# Fitting a nanobody to an S24 family peptidase

How does a binder grip a surface where oily side chains lie among charged ones? This site on an S24 family peptidase from Phocaeicola mixes aromatic and aliphatic groups with glutamates, basic residues and exposed backbone. Covering nonpolar groups is generally favorable, but any polar group stripped of water along the way needs a new partner.

Target: MLSSESEKEEKLPSVNQTYEGAPYFNVDFIGGFDVIVNDQTRNPDFYINYPPYNQEGVVWCNLTGHSMEPEISNGDIIALREVTTPIQYLPAGEIYGIVTEEYRTVKRVRLSQKEGFVRLIPSNKSEEFCEQEIPISMILKVYAVLGSIRKFF

Starting nanobody: QVQLQESGGGLVQPGGSLRLSCAASGSTSSIVNIGWYRQAPGKQREQVATIFRKGKINYADSVKGRFTISRDNAKNTVYLQMNSLKPEDTAVYYCNAVTRTRSGGIENSWGQGTQVTVSS

Co-folded model of the target and the binder:
């Protein structure tokens, strides 16, 4: 009886056991995640295997700050993928990590009615967190925020 | 740490003018942008005018052509010249500075606010 044997064994052709899942760096997006990833002088602290986010180019790191609460809480872990499409052509209203010439931030982004500007929109509606319009020319890198892991401990 | 002090608010008739001042003190070299927000009762605080570090200026559409933001770097002071005031401009006006933190993010600093009332 040969029905119990599979003649077709699917190999995971390029999977390296060291790199199962997307890399996690124990660094804050705010504190220079982009420099660390580009410099490649630091190994990942570990890997997070979540198949929807195991695409090439996905990286996990920490996010500090309260401007995206309750959607993303201070200390949460976020999945990021760098996007090279100019920000004015990216899906509006989604969450992006923005690296500017001055700072790094995570916000919802929409186009401004004003040419050459984008709106950075906090999820936290407390009075201290306000929407800002900034010049697109300030923006150096954009990351799509794909998802997050909420940490309680 | 940046402290902000507004002045120059008051009561004015429609069509009138006011000049708001915002004096910044403390770690002013960390300021990335500085400007003015306003909040009317029951509404969210909204951007009015902002000067960015490299001199670019953003105005809300509702005030463009009527309001002028400027700064005096020697005095660490930002001004908002408000002309052709309308009842819709009635709000508490807040000075806001966005500062770069040591960690590489941003922090908002707010003044206490100054009331501007435009009524006949």
């Amino acid at each position: 009886m040969l029905s119990s044997e599979s003649e077709k064994e699917e190999k995971l052709p390029s999977v390296n056991q060291t790199y199962e899942g997307a890399p996690y760096f124990n660094v804050d997006f705010i504190g220079g995640f982009d420099v660390i990833v580009n410099d490649q002088t630091r190994n990942p602290d570990f890997y997070i295997n979540y198949p929807p986010y195991n695409q090439e180019g996905v990286v996990w790191c920490n996010l500090t700050g309260h401007s995206m609460e309750p959607e993303i809480s201070n200390g949460d872990i976020i999945a990021l993928r760098e996007v090279t499409t100019p920000i004015q052509y990216l899906p509006a209203g989604e969450i992006y990590g923005i690296v500017t010439e001055e700072y790094r931030t995570v916000k919802r982004v929409r186009l401004s009615q004003k040419e050459g500007f984008v709106r950075l929109i906090p999820s936290n509606k407390s009075e201290e967190f306000c929407e800002q319009e900034i010049p697109i020319s300030m923006i150096l890198k954009v990351y799509a925020v794909l998802g997050s892991i909420r940490k309680f401990f | 740490q940046v402290q902000l002090q507004e002045s120059g608010g008051g009561l004015v008739q429609p069509g009138g003018s006011l000049r708001l001042s915002c004096a910044a003190s403390g770690s002013t070299s960390s300021i990335v942008n500085i400007g003015w927000y306003r909040q009317a009762p029951g509404k969210q605080r909204e951007q009015v005018a902002t000067i960015f570090r490299k001199g670019k200026i953003n105005y809300a559409d509702s005030v463009k052509g009527r309001f002028t933001i400027s700064r005096d770097n020697a005095k660490n002071t930002v001004y908002l010249q408000m002309n052709s005031l309308k009842p819709e401009d009635t709000a508490v006006y807040y000075c806001n500075a966005v500062t770069r933190t040591r960690s590489g993010g941003i922090e908002n600093s707010w003044g206490q606010g100054t009331q501007v009332t435009v009524s006949s």

Numbering is sequential along each chain and follows no antibody scheme. All structures and effects on binding are computed, and none has been tested by experiment. Each candidate is made from the running best, initially the starting nanobody, and compared with it.

## 1. K56V

Binder Lys56, in CDR2, lies against target Phe117 and Pro135. How does K56V fare?

Prediction: The candidate comes out ahead and becomes the running best. Valine touches the same residues, and probably suits this nonpolar patch because it brings no charge that needs water.

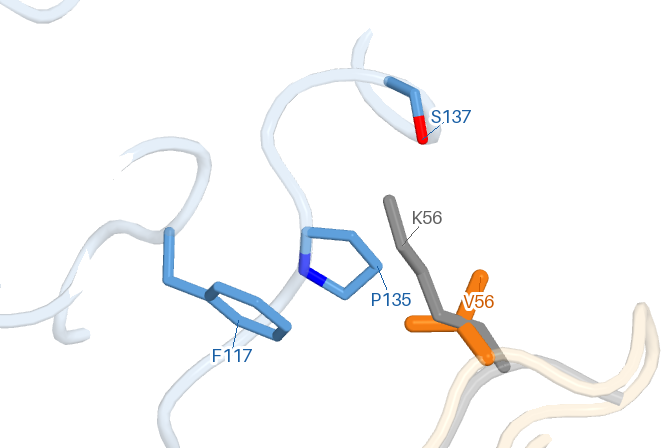
K56V beside target Phe117 and Pro135, with the old side chain gray, the new one orange and target residues blue. In every panel, a dashed line is a polar contact in that particular model; the text counts only contacts that most of the models share.

## 2. N58D

In CDR2, binder Asn58 hydrogen bonds to target Lys114 and Glu133 and rests against Lys114 and Phe117. What does the charge added by N58D do?

Prediction: It puts the candidate far behind. Aspartate forms a salt bridge with target Lys114 but also sits near Glu133, where repulsion likely outweighs the gain.

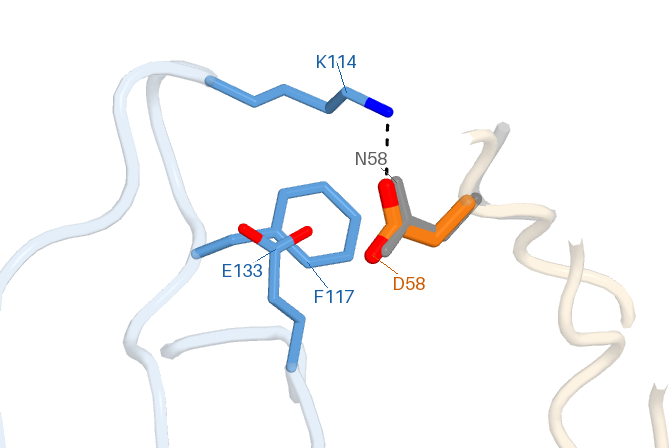
N58D with target Lys114, Phe117 and Glu133.

## 3. G105Y

Binder Gly105, in CDR3, only grazes target Ile30, Tyr103 and Arg104. What follows when G105Y adds a ring?

Prediction: This candidate comes out far behind. Tyrosine hydrogen bonds to target Asp28 and meets Ile30 and Thr64, but the backbone hydrogen bond between binder Gly104 and target Arg104 disappears. Glycine may allow the loop shape that this bond requires.

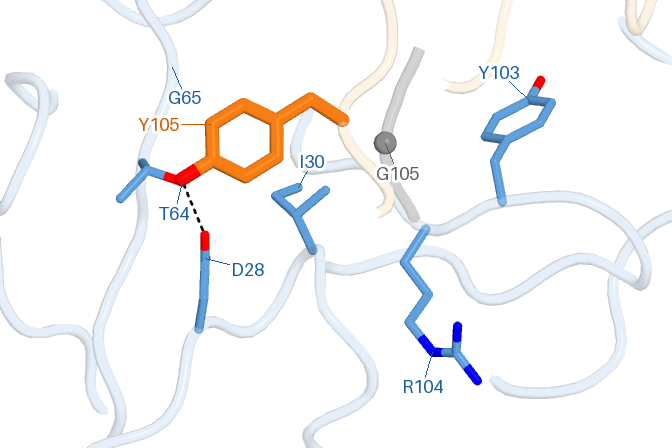
G105Y with target Asp28, Ile30, Thr64 and Arg104.

## 4. K54V, G104L and I106L

Binder Lys54 forms a salt bridge with target Glu101, binder Gly104 pairs with the backbone of target Arg104, and binder Ile106 leans on target Tyr103. How do K54V, G104L and I106L fare together?

Prediction: They come out far behind. No reliable bound arrangement emerges, and this candidate alone cannot show which substitution is responsible.

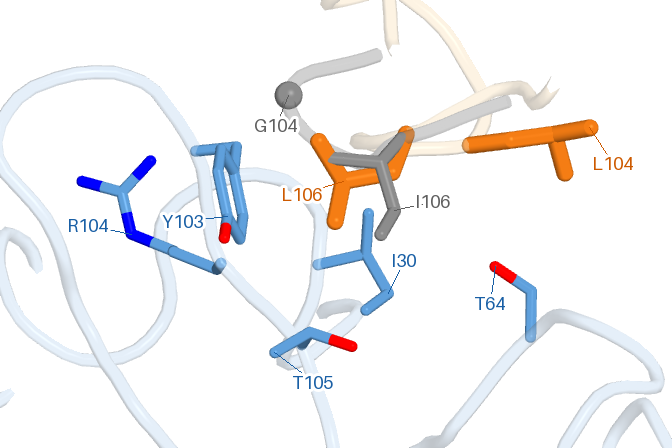
G104L and I106L near target Tyr103 and Arg104, with the variant laid onto the earlier design's pose.

## 5. R100Y

In CDR3, binder Arg100 lies along target Glu102 and forms a salt bridge with it. What happens with R100Y?

Prediction: The candidate falls far behind and cannot be placed on the target with confidence. Losing a positive partner for this acidic loop is a plausible cause, as is a poor fit of the rigid ring.

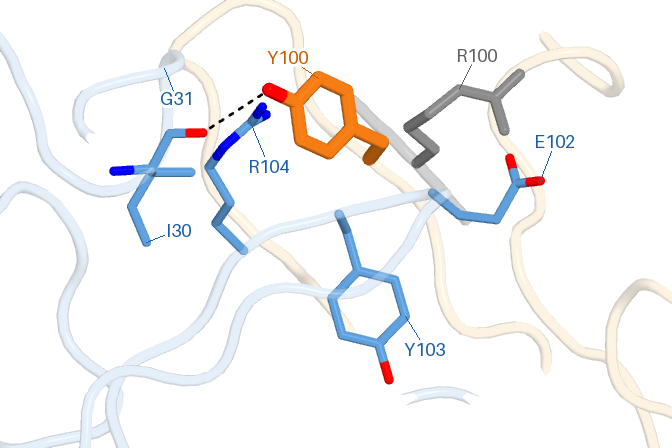
R100Y with target Glu102, Tyr103 and Arg104.

## 6. N58V

Binder Asn58 uses its amide to hydrogen bond with target Lys114 and Glu133. How does the nonpolar substitution N58V compare?

Prediction: It comes out about level, so asparagine stays. Valine nestles against target Lys114, Phe117 and Glu133, while hydrogen bonds appear from binder Asn33 and Tyr37 to target Gln132 and from binder Gln39 to target Glu127. Losing the amide seems easier to tolerate here than adding negative charge.

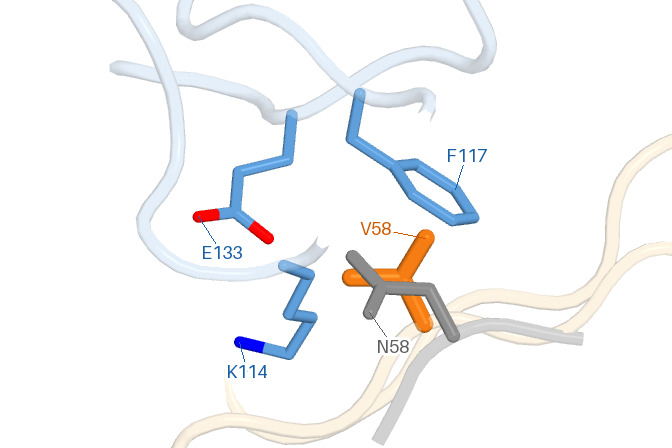
N58V with target Lys114, Phe117 and Glu133.

## 7. G105R

Binder Gly105 makes only faint contact with target Ile30, Tyr103 and Arg104. What comes of G105R, with its flexible, positive side chain?

Prediction: It lands far behind. Arginine forms a salt bridge with target Asp28, touches Ile30 and hydrogen bonds to Thr64. However, binder Gly104 and Tyr37 lose their bonds to the target backbone. Tyrosine also broke the Gly104 bond, suggesting that bulk here distorts the loop.

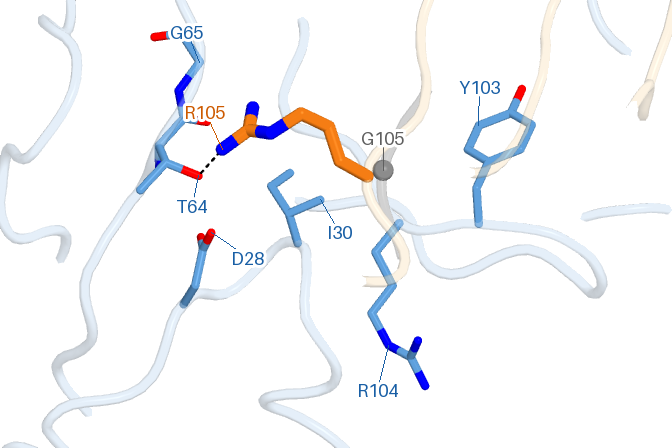
G105R with target Asp28, Ile30, Thr64 and Arg104.

## 8. I106L

Binder Ile106, in CDR3, rests on target Tyr103. What is the effect of I106L, which merely moves a branch?

Prediction: The candidate comes out far behind, with no dependable placement on the target. Isoleucine branches next to the backbone and leucine farther out, so the position of the branch may govern loop shape or fit. This substitution could suffice to explain candidate 4.

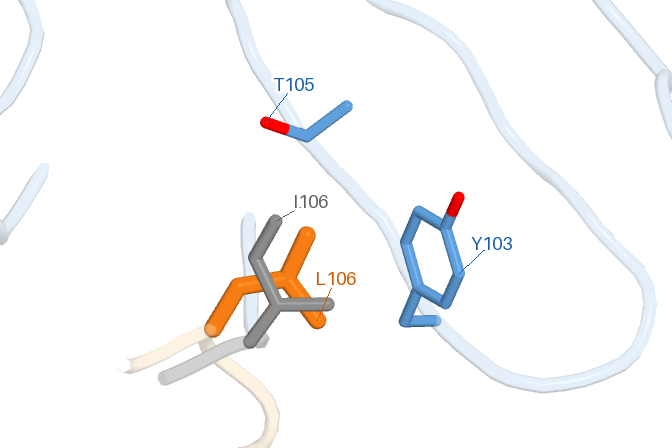
I106L with target Tyr103 and Thr105.

## 9. N108Y

Binder Asn108, in CDR3, hydrogen bonds to target Gln132. Where does N108Y leave the design?

Prediction: It comes out ahead, and Tyr108 joins the running best. The tyrosine lies against target Phe129 and Cys130 and bonds to the Cys130 backbone. Binder Tyr37 gains a bond to target Gln132, while binder Arg45 loses touch with Cys130. Longer reach into this target loop probably explains the improvement.

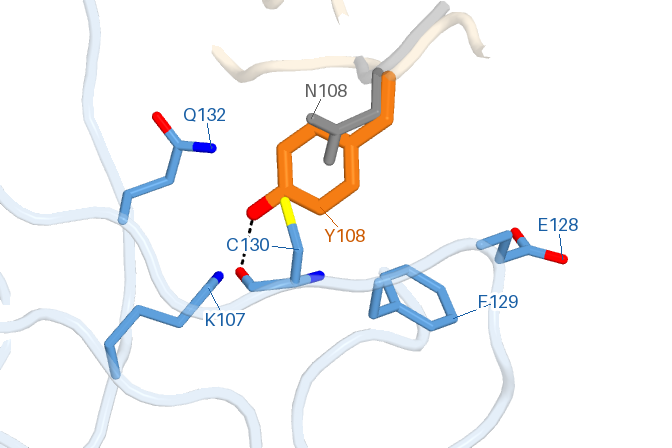
N108Y with target Phe129, Cys130 and Gln132.

## 10. I57P, V98I and R100Y

Binder Ile57 and Val98 brush target Phe117 and Gln132 respectively, and binder Arg100 pairs its charge with target Glu102. What do I57P, V98I and R100Y do together?

Prediction: They leave the candidate far behind, without a convincing modeled complex. R100Y did the same alone and is the likeliest cause. The other substitutions do not rescue it, and their own effects remain unknown.

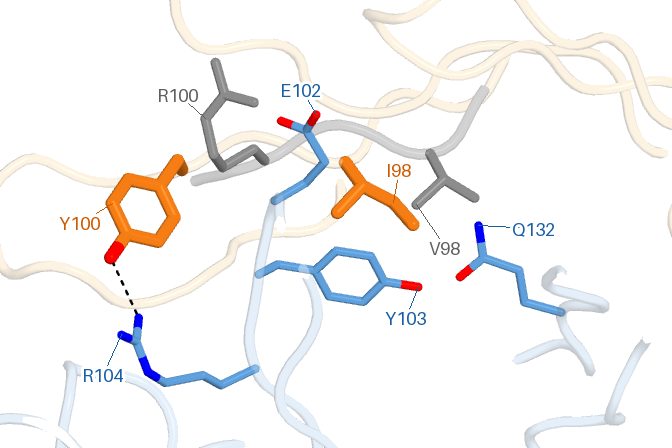
R100Y and V98I with target Glu102, Tyr103 and Gln132.

## 11. N33L

Binder Asn33, in CDR1, scarcely reaches target Gln132. How does N33L fare?

Prediction: This candidate comes out behind. Leucine settles against target Gln132, and binder Val56 loses contact with target Phe117 and Pro135. An oily group may be a poor neighbor for the glutamine amide, though the contacts leave the cause uncertain.

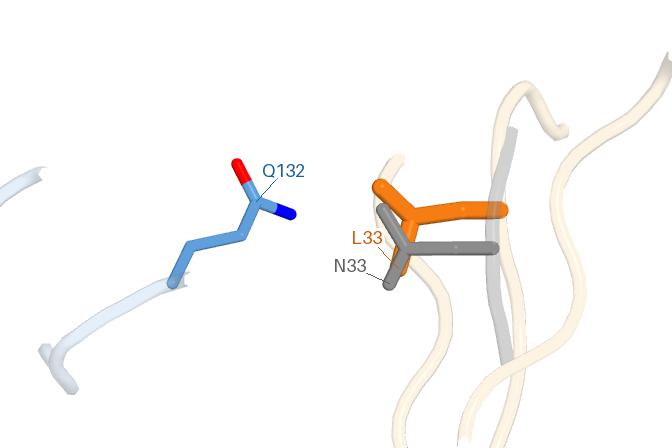
N33L beside target Gln132.

## 12. S103G

Binder Ser103, in CDR3, skims target Ile30 and Gly31. What happens when S103G removes its side chain?

Prediction: The two designs come out roughly even, and serine stays. Glycine touches the same residues just as lightly, so the hydroxyl appears to contribute little.

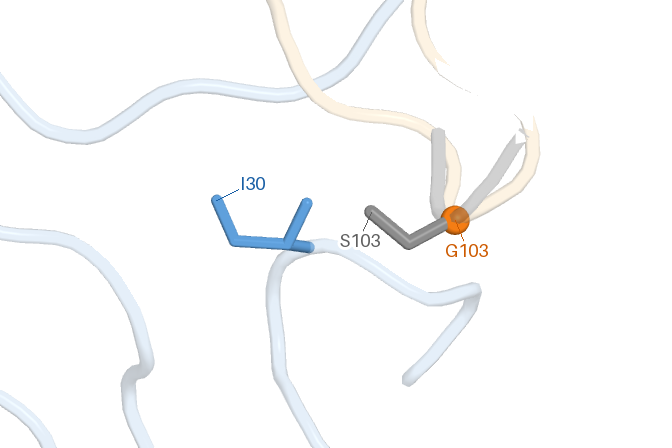
S103G beside target Ile30.

## 13. N58D, I106P and Y108N

Binder Asn58 bonds to target Lys114 and Glu133, binder Ile106 touches target Tyr103, and binder Tyr108 engages target Phe129 and Cys130. What results from N58D, I106P and Y108N?

Prediction: The combination ends up far behind. Aspartate again pairs with target Lys114 while crowding the like charge of Glu133, and asparagine returns to target Gln132. Proline still touches target Tyr103, but binder Gly104 loses its backbone bond. Earlier candidates implicate N58D and Y108N, while proline's share is unresolved.

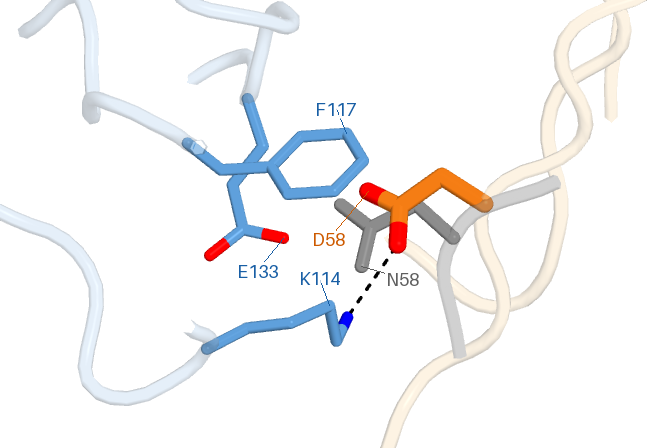
N58D with target Lys114, Phe117 and Glu133.

## 14. Y59F, G104I and G105E

The backbones of binder Tyr59 and Gly104 bond to target Lys114 and Arg104 respectively, while binder Gly105 grazes target Ile30, Tyr103 and Arg104. How do Y59F, G104I and G105E fare?

Prediction: Together they come out far behind. Binder Phe59 keeps its backbone bond, but Ile104 does not, and both glycine replacements hardly meet the target. Binder Tyr108 also releases target Cys130. A reshaped CDR3 seems likely, although no substitution is isolated.

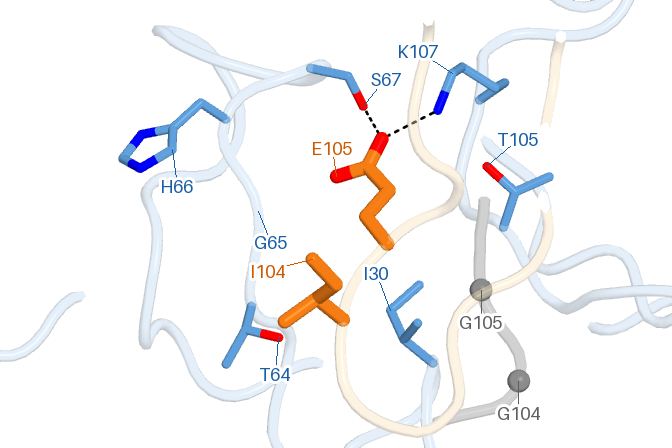
G104I and G105E near target Ile30, Thr64 and Gly65, with the old binder laid onto the new pose.

## 15. V98A, I106V and Y108Q

Binder Val98 lightly touches target Gln132, binder Ile106 sits on target Tyr103, and binder Tyr108 contacts target Phe129 and Cys130. What follows from V98A, I106V and Y108Q?

Prediction: The candidate comes out ahead, and all three substitutions enter the running best. Alanine remains marginal, while valine keeps the contact with target Tyr103 and, like isoleucine, branches beside the backbone. Glutamine preserves the bond to the target Cys130 backbone and lies against Gln132. Binder Asn96 now bonds to target Gln132, and binder Arg45 regains target Cys130. Smaller side chains may let the surfaces settle together, but the credit cannot be divided.

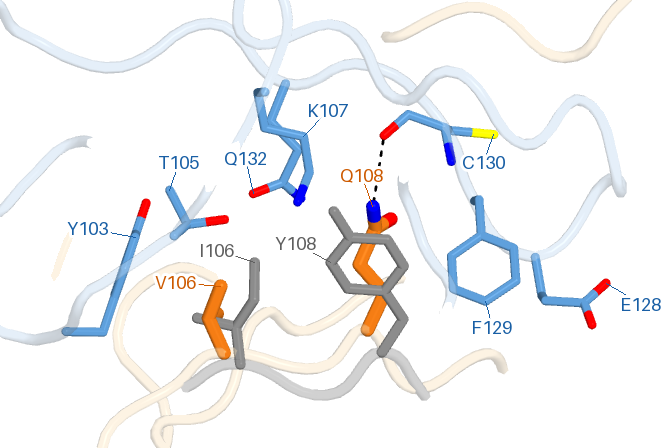
Y108Q and I106V with target Tyr103, Cys130 and Gln132.

## 16. N33T, F52D and Y59R

Binder Asn33 brushes target Gln132, binder Phe52 covers target Ile134, Pro135 and Met138, and the backbone of binder Tyr59 bonds to target Lys114. What do N33T, F52D and Y59R change?

Prediction: The candidate comes out about level and is not carried forward. Threonine makes no lasting contact, aspartate only grazes target Pro135, and arginine keeps the backbone bond. Binder Val56 loses its nonpolar contacts and Asn96 its hydrogen bond. The contacts do not explain why these losses cost so little.

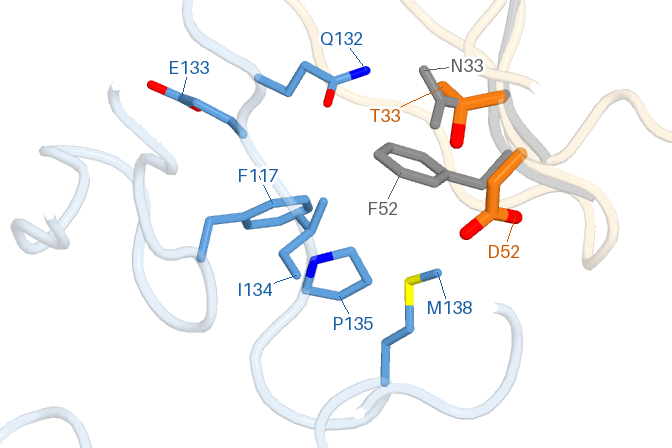
F52D and N33T with target Gln132, Ile134, Pro135 and Met138.

## 17. G104W

Binder Gly104 meets target Arg104 backbone to backbone. How does the much larger side chain of G104W fare?

Prediction: It comes out behind. The nanobody shifts, and tryptophan lodges among target residues including Ile78, Leu80, Val99, Val106 and Tyr143, with backbone bonds to Asn62 and Thr64. Although other contacts also form, binder Tyr37 loses its bond to the target Glu131 backbone, and binder Phe52 and Val56 leave target Pro135 and Phe117 respectively. Burying the ring apparently fails to repay the disturbance.

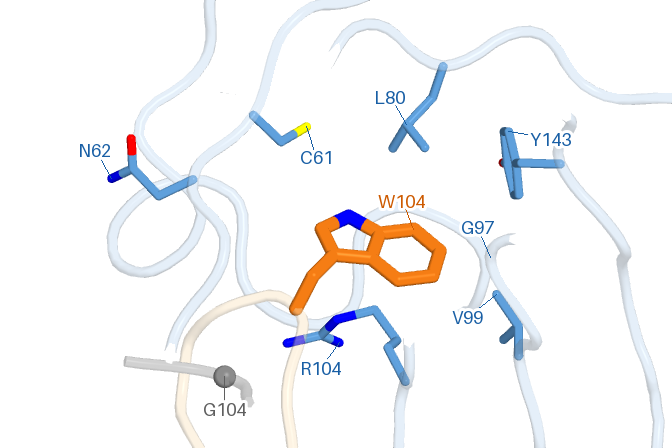
G104W near target Leu80, Val99, Arg104 and Tyr143, with the old binder laid onto the new pose.

## The resulting design and its lessons

Candidate 15 is the overall best. It carries K56V, V98A, I106V and N108Q relative to the starting nanobody and comes out far ahead of it in the prediction, with a confidently modeled interface.

Final nanobody: QVQLQESGGGLVQPGGSLRLSCAASGSTSSIVNIGWYRQAPGKQREQVATIFRKGVINYADSVKGRFTISRDNAKNTVYLQMNSLKPEDTAVYYCNAATRTRSGGVEQSWGQGTQVTVSS

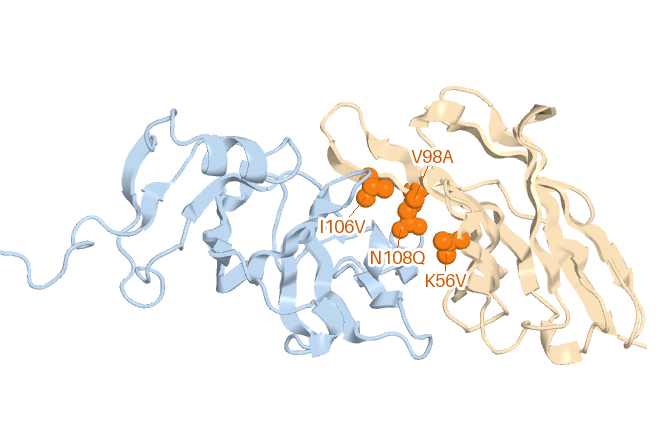
The final complex, with the target pale blue, the binder pale orange and side chains that differ from the start as orange spheres.

In the binder's CDR3, the predictions favor glycines at 104 and 105, which appear to support backbone pairing with target Arg104. They favor valine or isoleucine at binder position 106 against target Tyr103, and arginine at 100 beside target Glu102. Binder position 108 does well with a side chain that can hydrogen bond to the target Cys130 backbone, as tyrosine and glutamine do.

In CDR2, they favor a small nonpolar residue at 56 against target Phe117 and Pro135, and an uncharged one at 58. Binder Phe52 covers a nonpolar patch, though it appears replaceable in one combination. Binder Val32, Arg53 and Lys54 meet the target loop from Glu101 to Tyr103, while framework Tyr37, Gln39, Arg45 and Trp110 engage the target from Glu127 to Gln132. None of these is substituted alone, so their individual worth is unknown.

The predictions disfavor an acid at binder position 58, leucine at 33 or 106, tyrosine at 100 and bulk at 104 or 105. Above all, they favor keeping the CDR3 backbone seated, even when a larger side chain offers new contacts.